Researcher: A tyrosine on a strand of the target offers a binder both its ring and its backbone. The target is PurS, a subunit of phosphoribosylformylglycinamidine synthase from Pseudomonadota: MKVRIYVMPRKEVLDPQGKAIMSSLSTLGFSNLQEVRQGKLLELTLAEQNTDKIADIVHEMCKKLLVNEIIEDYNFEIVQNT

The starting binder is a nanobody, numbered sequentially rather than by an antibody scheme: QVQLQESGGGLVQAGDSLRLSCAASGRSISYLSMGWFRQAPGKEREFVAASGSRTEYADSVKGRFTISRNNAKNTVYLQMNSLKPEDTAVYYCVASLWYSSNYRHLLDESAYWGQGTQVTVSS

Predicted complex (target, then binder):
Amino acid sequence: MKVRIYVMPRKEVLDPQGKAIMSSLSTLGFSNLQEVRQGKLLELTLAEQNTDKIADIVHEMCKKLLVNEIIEDYNFEIVQNT
Amino acid sequence: QVQLQESGGGLVQAGDSLRLSCAASGRSISYLSMGWFRQAPGKEREFVAASGSRTEYADSVKGRFTISRNNAKNTVYLQMNSLKPEDTAVYYCVASLWYSSNYRHLLDESAYWGQGTQVTVSS
């Protein structure tokens, strides 16, 4: 099964990458920006078919490596290839 | 589009127990961060319990309340033991697509809220 994991900086945490992007876009003439926040998308292909087991595996991967829980939040979805 | 429906509230005496249920639809609770908040009349909403990547409890309910899940029924529970008059409130079930290290993300605008169930504890 394919899993998509979205990782974003927490709202209360400084995001220097988002600030740099917003500054650059403002210089390029995009004047109606209020905020830019940058995250990452991870796509995994897992051999597991049981969706409850997949959720447990994803949580462990996020806790151990994929997400810095001090500064980031995550969301995931299971995507089937039709 | 997650819909949440609480049940199990009522009037009880101090020292009694109640179990609240929150039935979810639209998404499996296996992919949801879930929690319970409560609001007494004239007061702000107060955190009670959360079940996400971790389980959290407010200090005022720790040891008395337990949050749990039944994924097969797509339902979250709040077991409330040793109830006190100060536990009187409307109890809300809350869900988020996002997982965080603490419960505060359940207060975000993207969170889904149930309609609430009244719990009244008489002395």

Modeller: That tyrosine is the target's Tyr74, and the binder's CDR3 loop lies against it, with CDR1 and CDR2 making contacts nearby. All structures and outcomes here are computed predictions, untested by experiment.

Researcher: In CDR1, Tyr31 rests against the target's Phe76 and Ile78. True or false: serine in place of Tyr31 weakens binding.

Modeller: False, predicted binding strengthens, and this variant becomes the baseline for further mutations. Serine keeps only the Phe76 contact, while the binder's Arg27 gains a hydrogen bond to the target's Asn75, which may explain the gain.

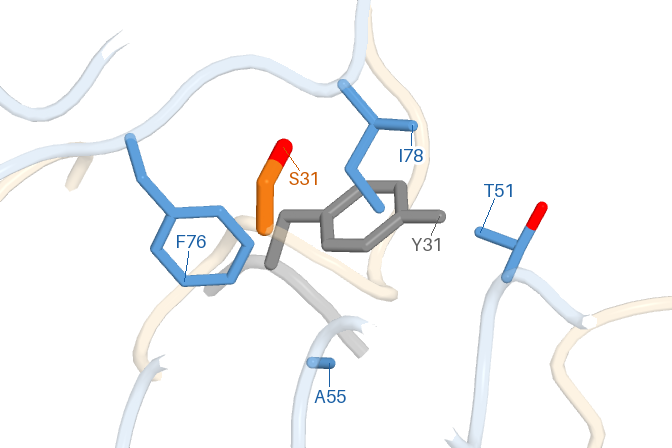
Serine in place of Tyr31, with the old side chain gray, the new one orange, and target Thr51, Ala55, Phe76 and Ile78 blue. Here and below, any dashes link polar atoms that lie close in one sampled model; some don't hold up in repeat predictions, and the text doesn't count them.

Researcher: Arg27 now hydrogen-bonds to the target's Asn75 and Phe76 backbone. Your verdict on phenylalanine in place of Arg27: tighter, looser or the same?

Modeller: Looser, by prediction, so the baseline stays. Phenylalanine finds no lasting contact, probably because its ring cannot donate those bonds, and the binder's Ser31 leaves Phe76.

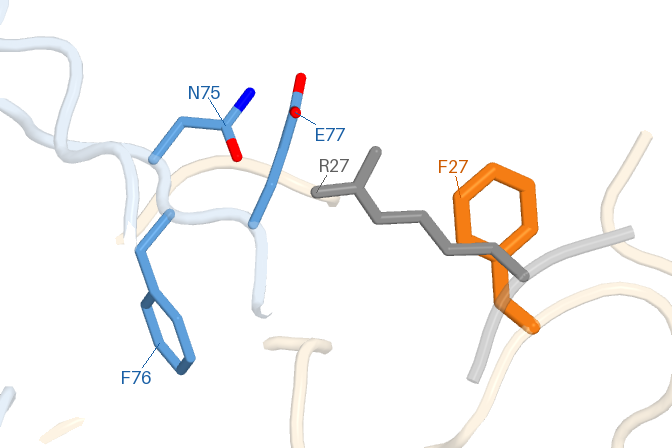
Phenylalanine in place of Arg27, near target Asn75, Phe76 and Glu77.

Researcher: In CDR3, Tyr99 lies against the target's His59, Tyr74 and Phe76, bonding backbone to backbone with Tyr74. With phenylalanine in place of Tyr99, which way would binding move?

Modeller: Probably nowhere; the prediction is flat and the baseline stands. Those contacts all persist, suggesting the hydroxyl is dispensable, though the binder's Ser100 loses a hydrogen bond to the target's Arg10.

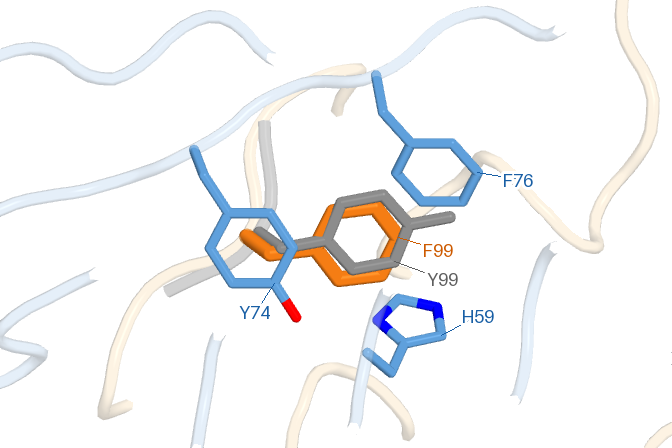
Phenylalanine in place of Tyr99, with target His59, Tyr74 and Phe76.

Researcher: Ser100 hydrogen-bonds to the target's Arg10 and Asp73. Rate methionine in place of Ser100 as positive, negative or null for affinity.

Modeller: Strongly negative in the model, so serine stays. No reliable bound arrangement emerges. A long nonpolar chain presumably fits badly where a small hydroxyl links two charged residues.

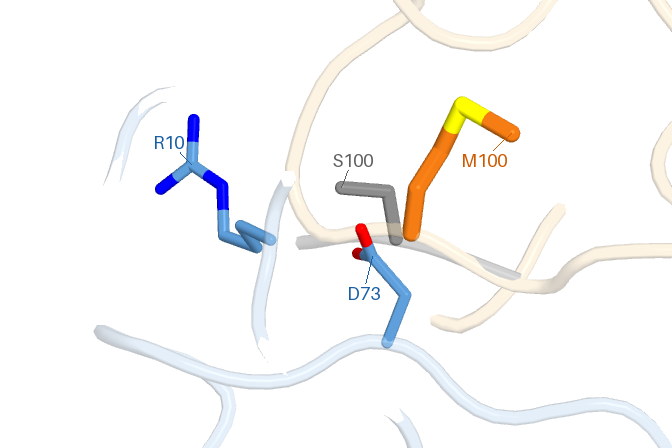
Methionine in place of Ser100, beside target Arg10 and Asp73.

Researcher: In CDR1, Ser30 grazes the target's Thr51, Asp52, Ala55 and Phe76, and Ser31 leans on Phe76. Glutamate in place of Ser30 with histidine in place of Ser31: good idea or bad?

Modeller: Bad; predicted binding drops sharply, and neither is kept. The binder cannot be placed with confidence. Glutamate might repel Asp52, but the two effects cannot be separated.

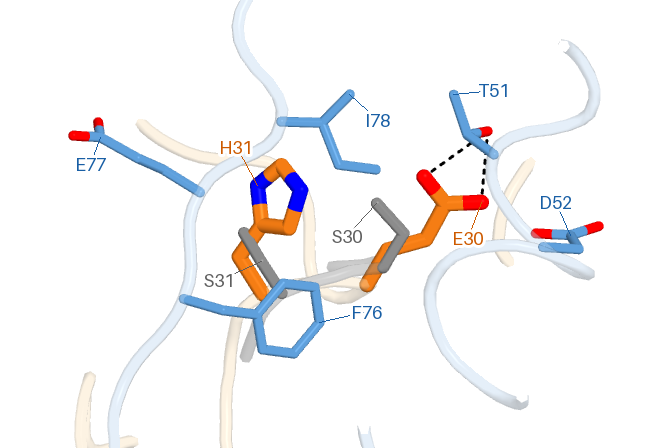
Glutamate in place of Ser30 and histidine in place of Ser31, near target Thr51, Asp52 and Phe76.

Researcher: In CDR2, Ser53's backbone hydrogen-bonds to the target's Lys63; in CDR3, Leu97 skims the target's Tyr74 and Asn75. True or false: phenylalanine in place of Ser53 with glycine in place of Leu97 weakens binding.

Modeller: True, it is predicted to be far weaker, and the baseline holds. With no dependable complex to inspect, a crowding ring and a floppier CDR3 are only guesses.

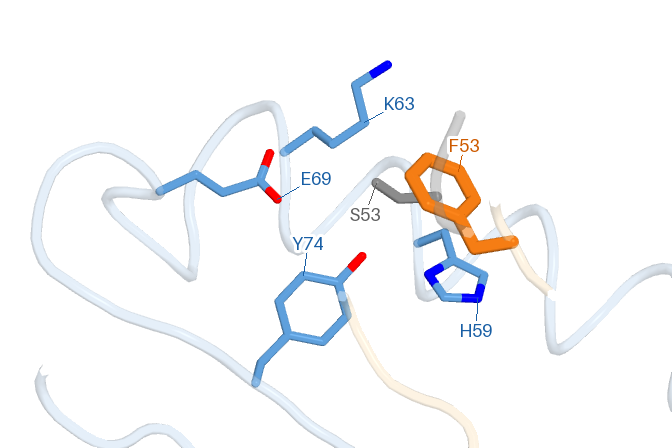
Phenylalanine in place of Ser53, near target His59, Lys63, Glu69 and Tyr74.

Researcher: Starting from that same Lys63 bond and Tyr99's ring contacts, what is the verdict on methionine in place of Ser53 with phenylalanine in place of Tyr99?

Modeller: Tighter, as computed, and both enter the baseline. Met53 trades the bond for packing against the target's Glu69 and Tyr74; Phe99 keeps His59 and Tyr74 but leaves Phe76. The binder's Ser30 and Ser101 gain hydrogen bonds, while its Arg27 and Asn71 lose theirs to the target's Asn75 and Asp52, respectively. Phenylalanine alone is neutral, so methionine likely drives the gain, its flexible chain filling space serine cannot reach.

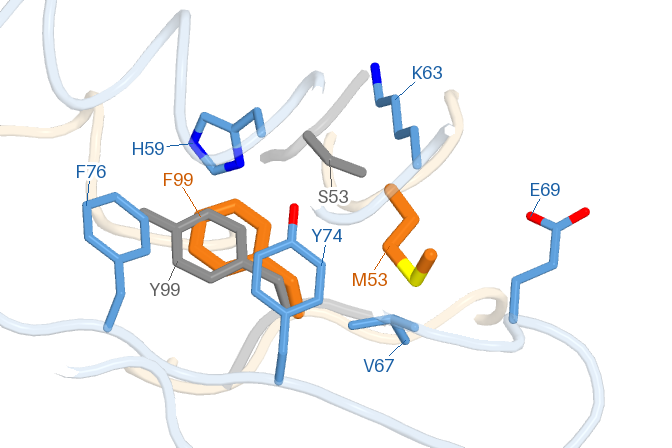
Methionine in place of Ser53 and phenylalanine in place of Tyr99, with target His59, Lys63, Glu69 and Tyr74.

Researcher: Ser28 in CDR1 only brushes the target's Asp52. If the baseline acquires threonine in place of Ser28, where does binding go?

Modeller: It is expected to stay flat, so serine remains. Threonine's contact is just as faint, which may be why, although the binder's Arg27 regains its bond to the target's Asn75.

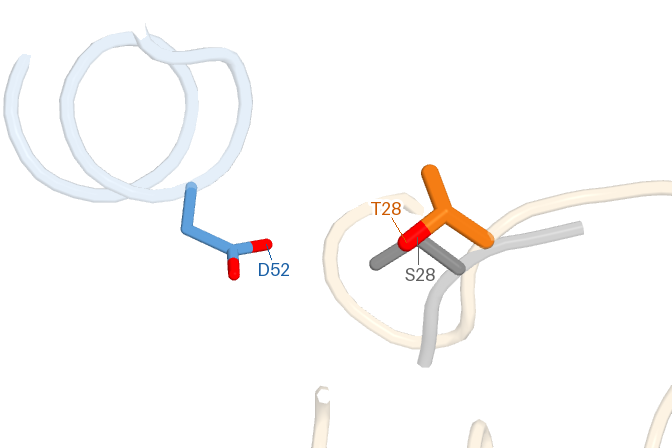
Threonine in place of Ser28, beside target Asp52.

Researcher: The binder's Ser31 touches the target's Phe76, and Leu97 still skims Tyr74 and Asn75 on that strand. How do you rate tyrosine in place of Ser31 with threonine in place of Leu97?

Modeller: Positive for predicted affinity, giving a new baseline. The restored Tyr31 covers the target's Thr51, Ala55, Phe76 and Ile78 and hydrogen-bonds to Thr51's backbone. Thr97 hydrogen-bonds to Asn75, as leucine's side chain cannot. The binder's Ser30 also bonds to the target's Asp52, and its Met53 reaches the target's Val67. Either mutation could be responsible; since removing Tyr31 helps the starting design, its value may depend on its surroundings.

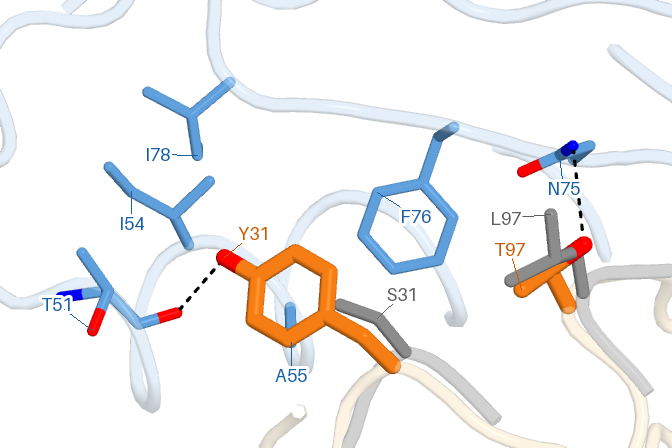
Tyrosine in place of Ser31 and threonine in place of Leu97, with target Thr51, Ala55, Asn75, Phe76 and Ile78.

Researcher: In CDR1, Ser28 hardly reaches the target's Asp52, and Ile29 has no regular partner. Is lysine in place of Ser28 with valine in place of Ile29 a good idea or bad?

Modeller: Neither; modelled binding holds steady, as does the baseline. Valine stays clear of the target. Lysine forms a salt bridge with Asp52, perhaps repaying only the cost of shedding water.

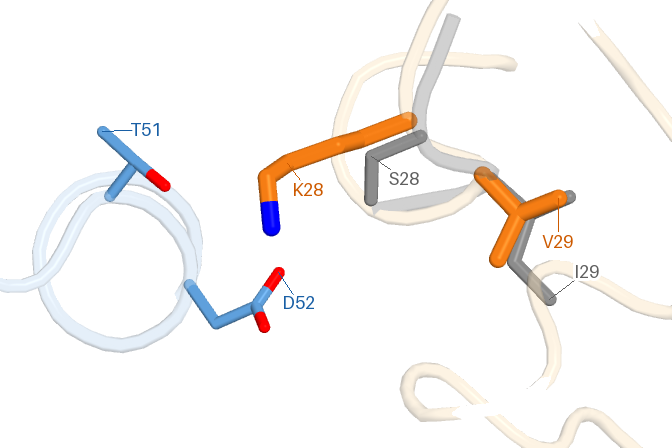
Lysine in place of Ser28 and valine in place of Ile29, near target Thr51 and Asp52.

Researcher: Ser30 hydrogen-bonds to the target's Asp52 and, through its own backbone, to His59. True or false: asparagine in place of Ser30 weakens binding.

Modeller: False; predicted binding barely shifts, so serine stays. Asparagine keeps the His59 bond, touches the target's Ala55, and bonds to its Asp56 and Asp52 backbone, apparently an even exchange.

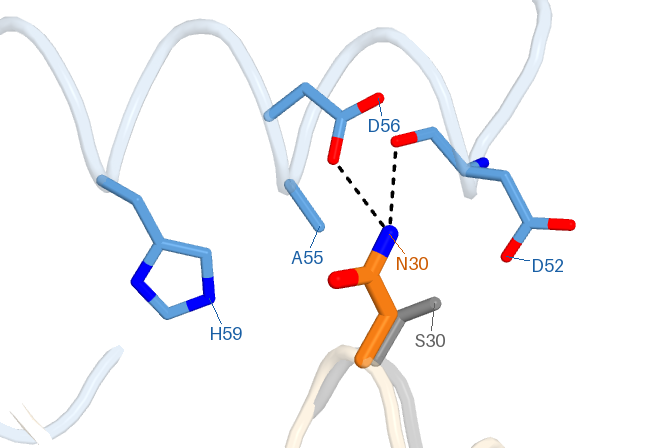
Asparagine in place of Ser30, with target Asp52, Ala55, Asp56 and His59.

Researcher: Ser30 has those same bonds, and Phe99 now nestles among the target's His59, Tyr74 and Phe76. Your verdict on arginine in place of Ser30 with alanine in place of Phe99?

Modeller: Much looser in the prediction, and both are discarded. Arginine swaps the Asp52 bond for packing and a salt bridge to the target's Asp56. Alanine holds only Tyr74, and the binder's Tyr31 and Met53 lose some packing. The missing ring is a plausible cause, though not isolated.

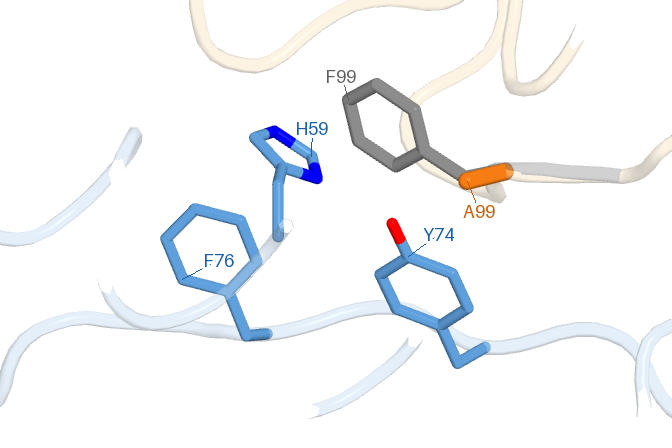
Alanine in place of Phe99, with target His59, Tyr74 and Phe76.

Researcher: Thr97 bonds to the target's Asn75, and Phe99 fills that aromatic cluster. Given leucine in place of Thr97 and valine in place of Phe99, which way would binding move?

Modeller: Steeply downward, the model predicts, so neither stays. Leucine loses the bond, valine reaches only the target's Tyr74, and CDR1 loses hydrogen bonds to the target's Thr51 and Asp52. Again the backbone bond to Tyr74 survives, which suggests it is not enough alone.

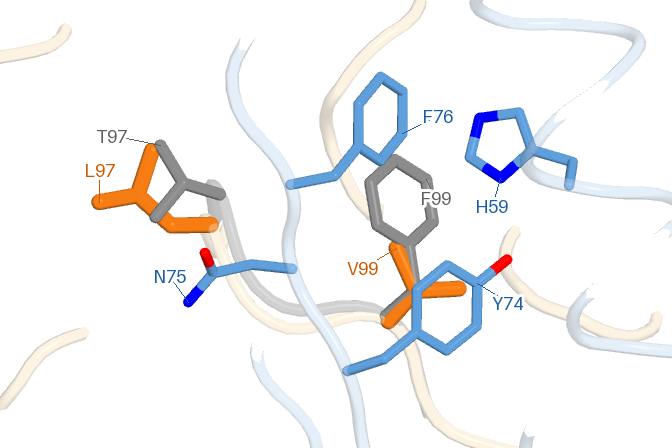
Leucine in place of Thr97 and valine in place of Phe99, with target His59, Tyr74, Asn75 and Phe76.

Researcher: Ala111 in CDR3 makes no persistent target contact. Is serine in place of Ala111 positive, negative or null?

Modeller: Null for computed affinity, leaving the baseline unchanged. Serine is probably too remote to matter. The binder's Asn102 picks up the target's Arg10 and Glu12, while Ser100 loses its Arg10 bond and presses against the target's Asp73.

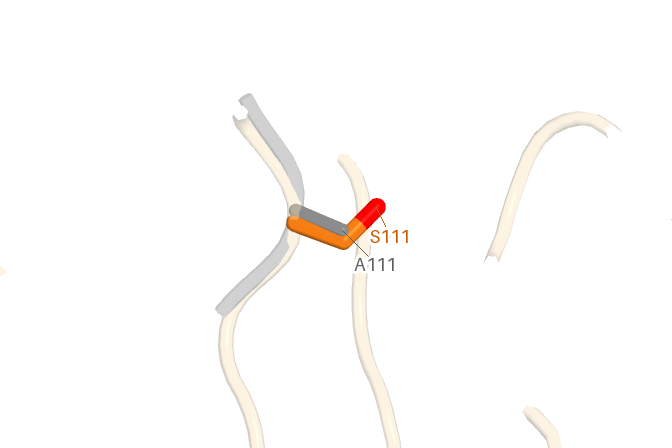
Serine in place of Ala111, with no target residue near enough to draw.

Researcher: The binder's Ser28 grazes the target's Asp52, to which Ser30 bonds. Tyrosine in place of Ser28 with aspartate in place of Ser30: good idea or bad?

Modeller: Bad; expected binding drops, and both serines stay. Tyr28 finds no stable partner, and the binder's Tyr31 loses packing against the target's Thr51. Asp30 brings negative charge close to Asp52, so repulsion may contribute.

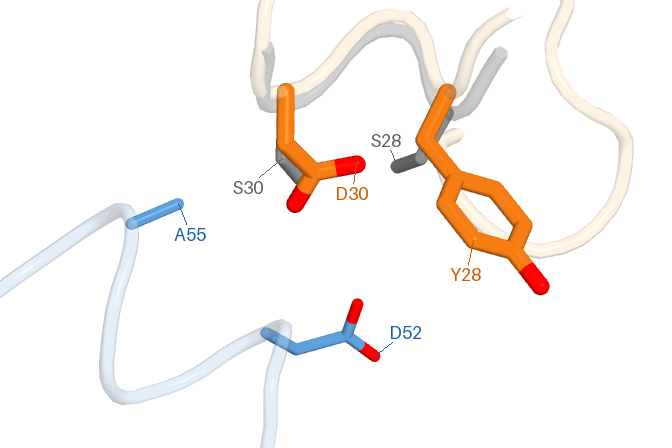
Tyrosine in place of Ser28 and aspartate in place of Ser30, near target Asp52 and Ala55.

Researcher: Trp98 in CDR3 spans the target's Tyr6, Met8, Asp73, Tyr74 and Asn75, while Ser28 remains at the fringe. True or false: glycine in place of Ser28 with tyrosine in place of Trp98 weakens binding.

Modeller: True, by a large predicted margin, so the baseline stands. Glycine has no steady contact and tyrosine retains only Asn75. Its single ring probably cannot cover the patch, though glycine may also loosen CDR1.

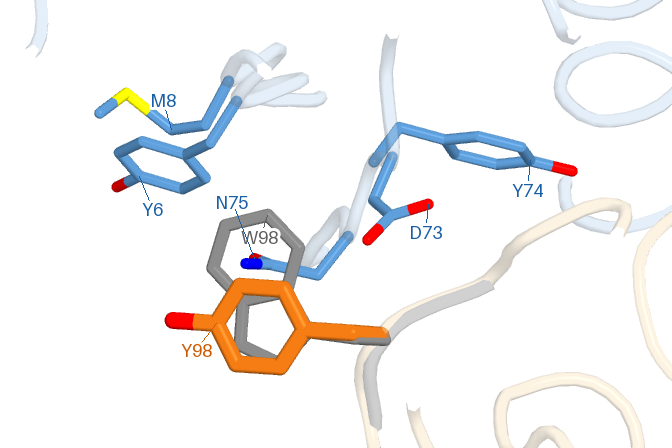
Tyrosine in place of Trp98, with target Tyr6, Met8, Asp73, Tyr74 and Asn75.

Researcher: Ser101 in CDR3 rests on the target's Glu69, bonding to its backbone and to Arg10. Your verdict on glutamate in place of Ser101, with alanine in place of the peripheral Ser28?

Modeller: Looser, as modelled, and neither is adopted. Alanine loses touch with the target. Glutamate forms a salt bridge with Arg10, but the Glu69 backbone bond goes, as does the bond from the binder's Ser100 to Arg10. An acid against Glu69 may cost more than the bridge returns.

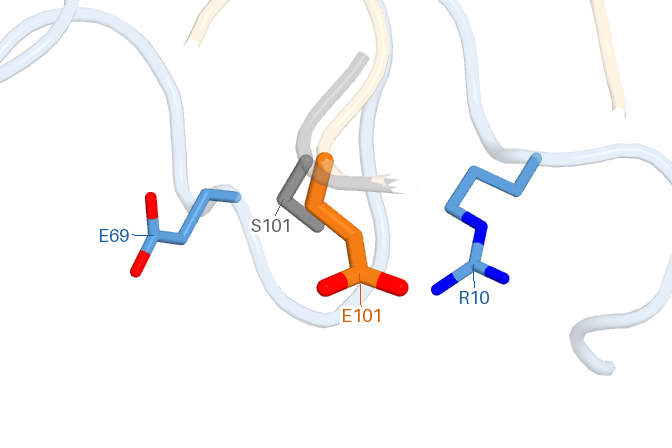
Glutamate in place of Ser101, with target Arg10 and Glu69.

Researcher: Arg27 now just brushes the target's Phe76, and Trp98 covers its broad patch. With isoleucine in place of Arg27 and asparagine in place of Trp98, where would binding go?

Modeller: Far downward, by prediction, so the baseline remains. The variant settles into no trustworthy position. Losing tryptophan's broad surface is a likely reason, but isoleucine may share the blame.

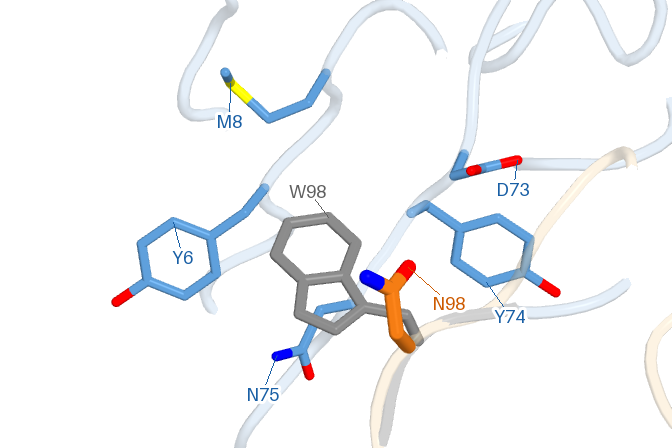
Asparagine in place of Trp98, laid onto the baseline's pose, with target Tyr6, Met8, Asp73, Tyr74 and Asn75.

Researcher: Ser100 still links the target's Arg10 and Asp73. How do you rate lysine in place of Ser100?

Modeller: Strongly negative for predicted affinity, so serine is retained. Lysine lies against Asp73 with neither hydrogen bond, and the binder's Tyr31 and Met53 lose some packing. As with methionine, length is probably the trouble, perhaps compounded by repulsion from Arg10.

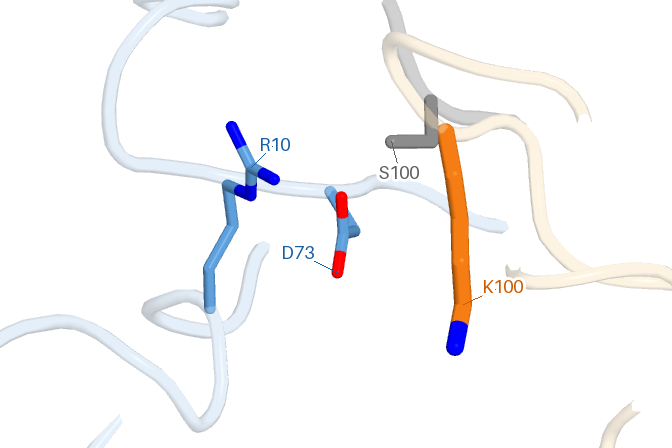
Lysine in place of Ser100, beside target Arg10 and Asp73.

Researcher: Which design is best overall?

Modeller: The one with methionine in place of Ser53, threonine in place of Leu97 and phenylalanine in place of Tyr99, with Tyr31 restored. It is predicted to bind far better than the start, with moderate confidence in its interface: QVQLQESGGGLVQAGDSLRLSCAASGRSISYLSMGWFRQAPGKEREFVAASGMRTEYADSVKGRFTISRNNAKNTVYLQMNSLKPEDTAVYYCVASTWFSSNYRHLLDESAYWGQGTQVTVSS

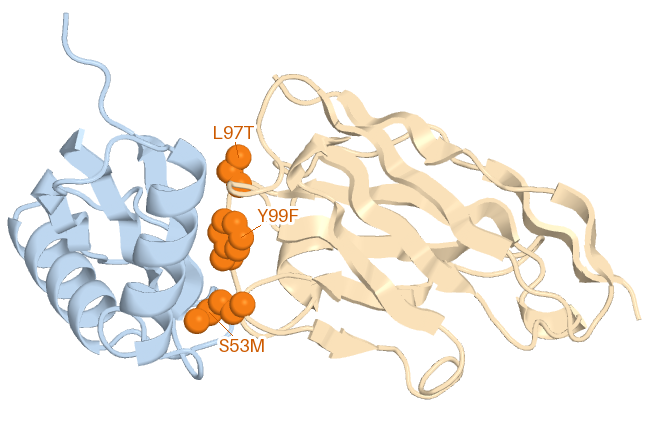
The whole final complex, with the target pale blue, the binder pale orange and side chains that differ from the start as orange spheres.

Researcher: What does this target want from a binder?

Modeller: The predictions favor a CDR3 with tryptophan at 98 covering the target's Tyr6, Met8 and Tyr74 strand, and an aromatic ring at 99 among the target's His59, Tyr74 and Phe76. Small hydroxyl side chains flank them: threonine at 97 and serines at 100 and 101.

In CDR2, they favor flexible, nonpolar methionine at 53, beside Arg54, which keeps a salt bridge to the target's Glu69 and is never varied. In CDR1, neutral, polar serine or asparagine suits 30, while tyrosine at 31 seems to depend on context. Binder positions 28, 29 and 111 show little to gain.

They disfavor long side chains at 100 and phenylalanine at 27. On the less certain evidence of paired mutations, they also disfavor smaller residues at 98 or 99, and acids at 30 or 101, next to the target's Asp52 and Glu69.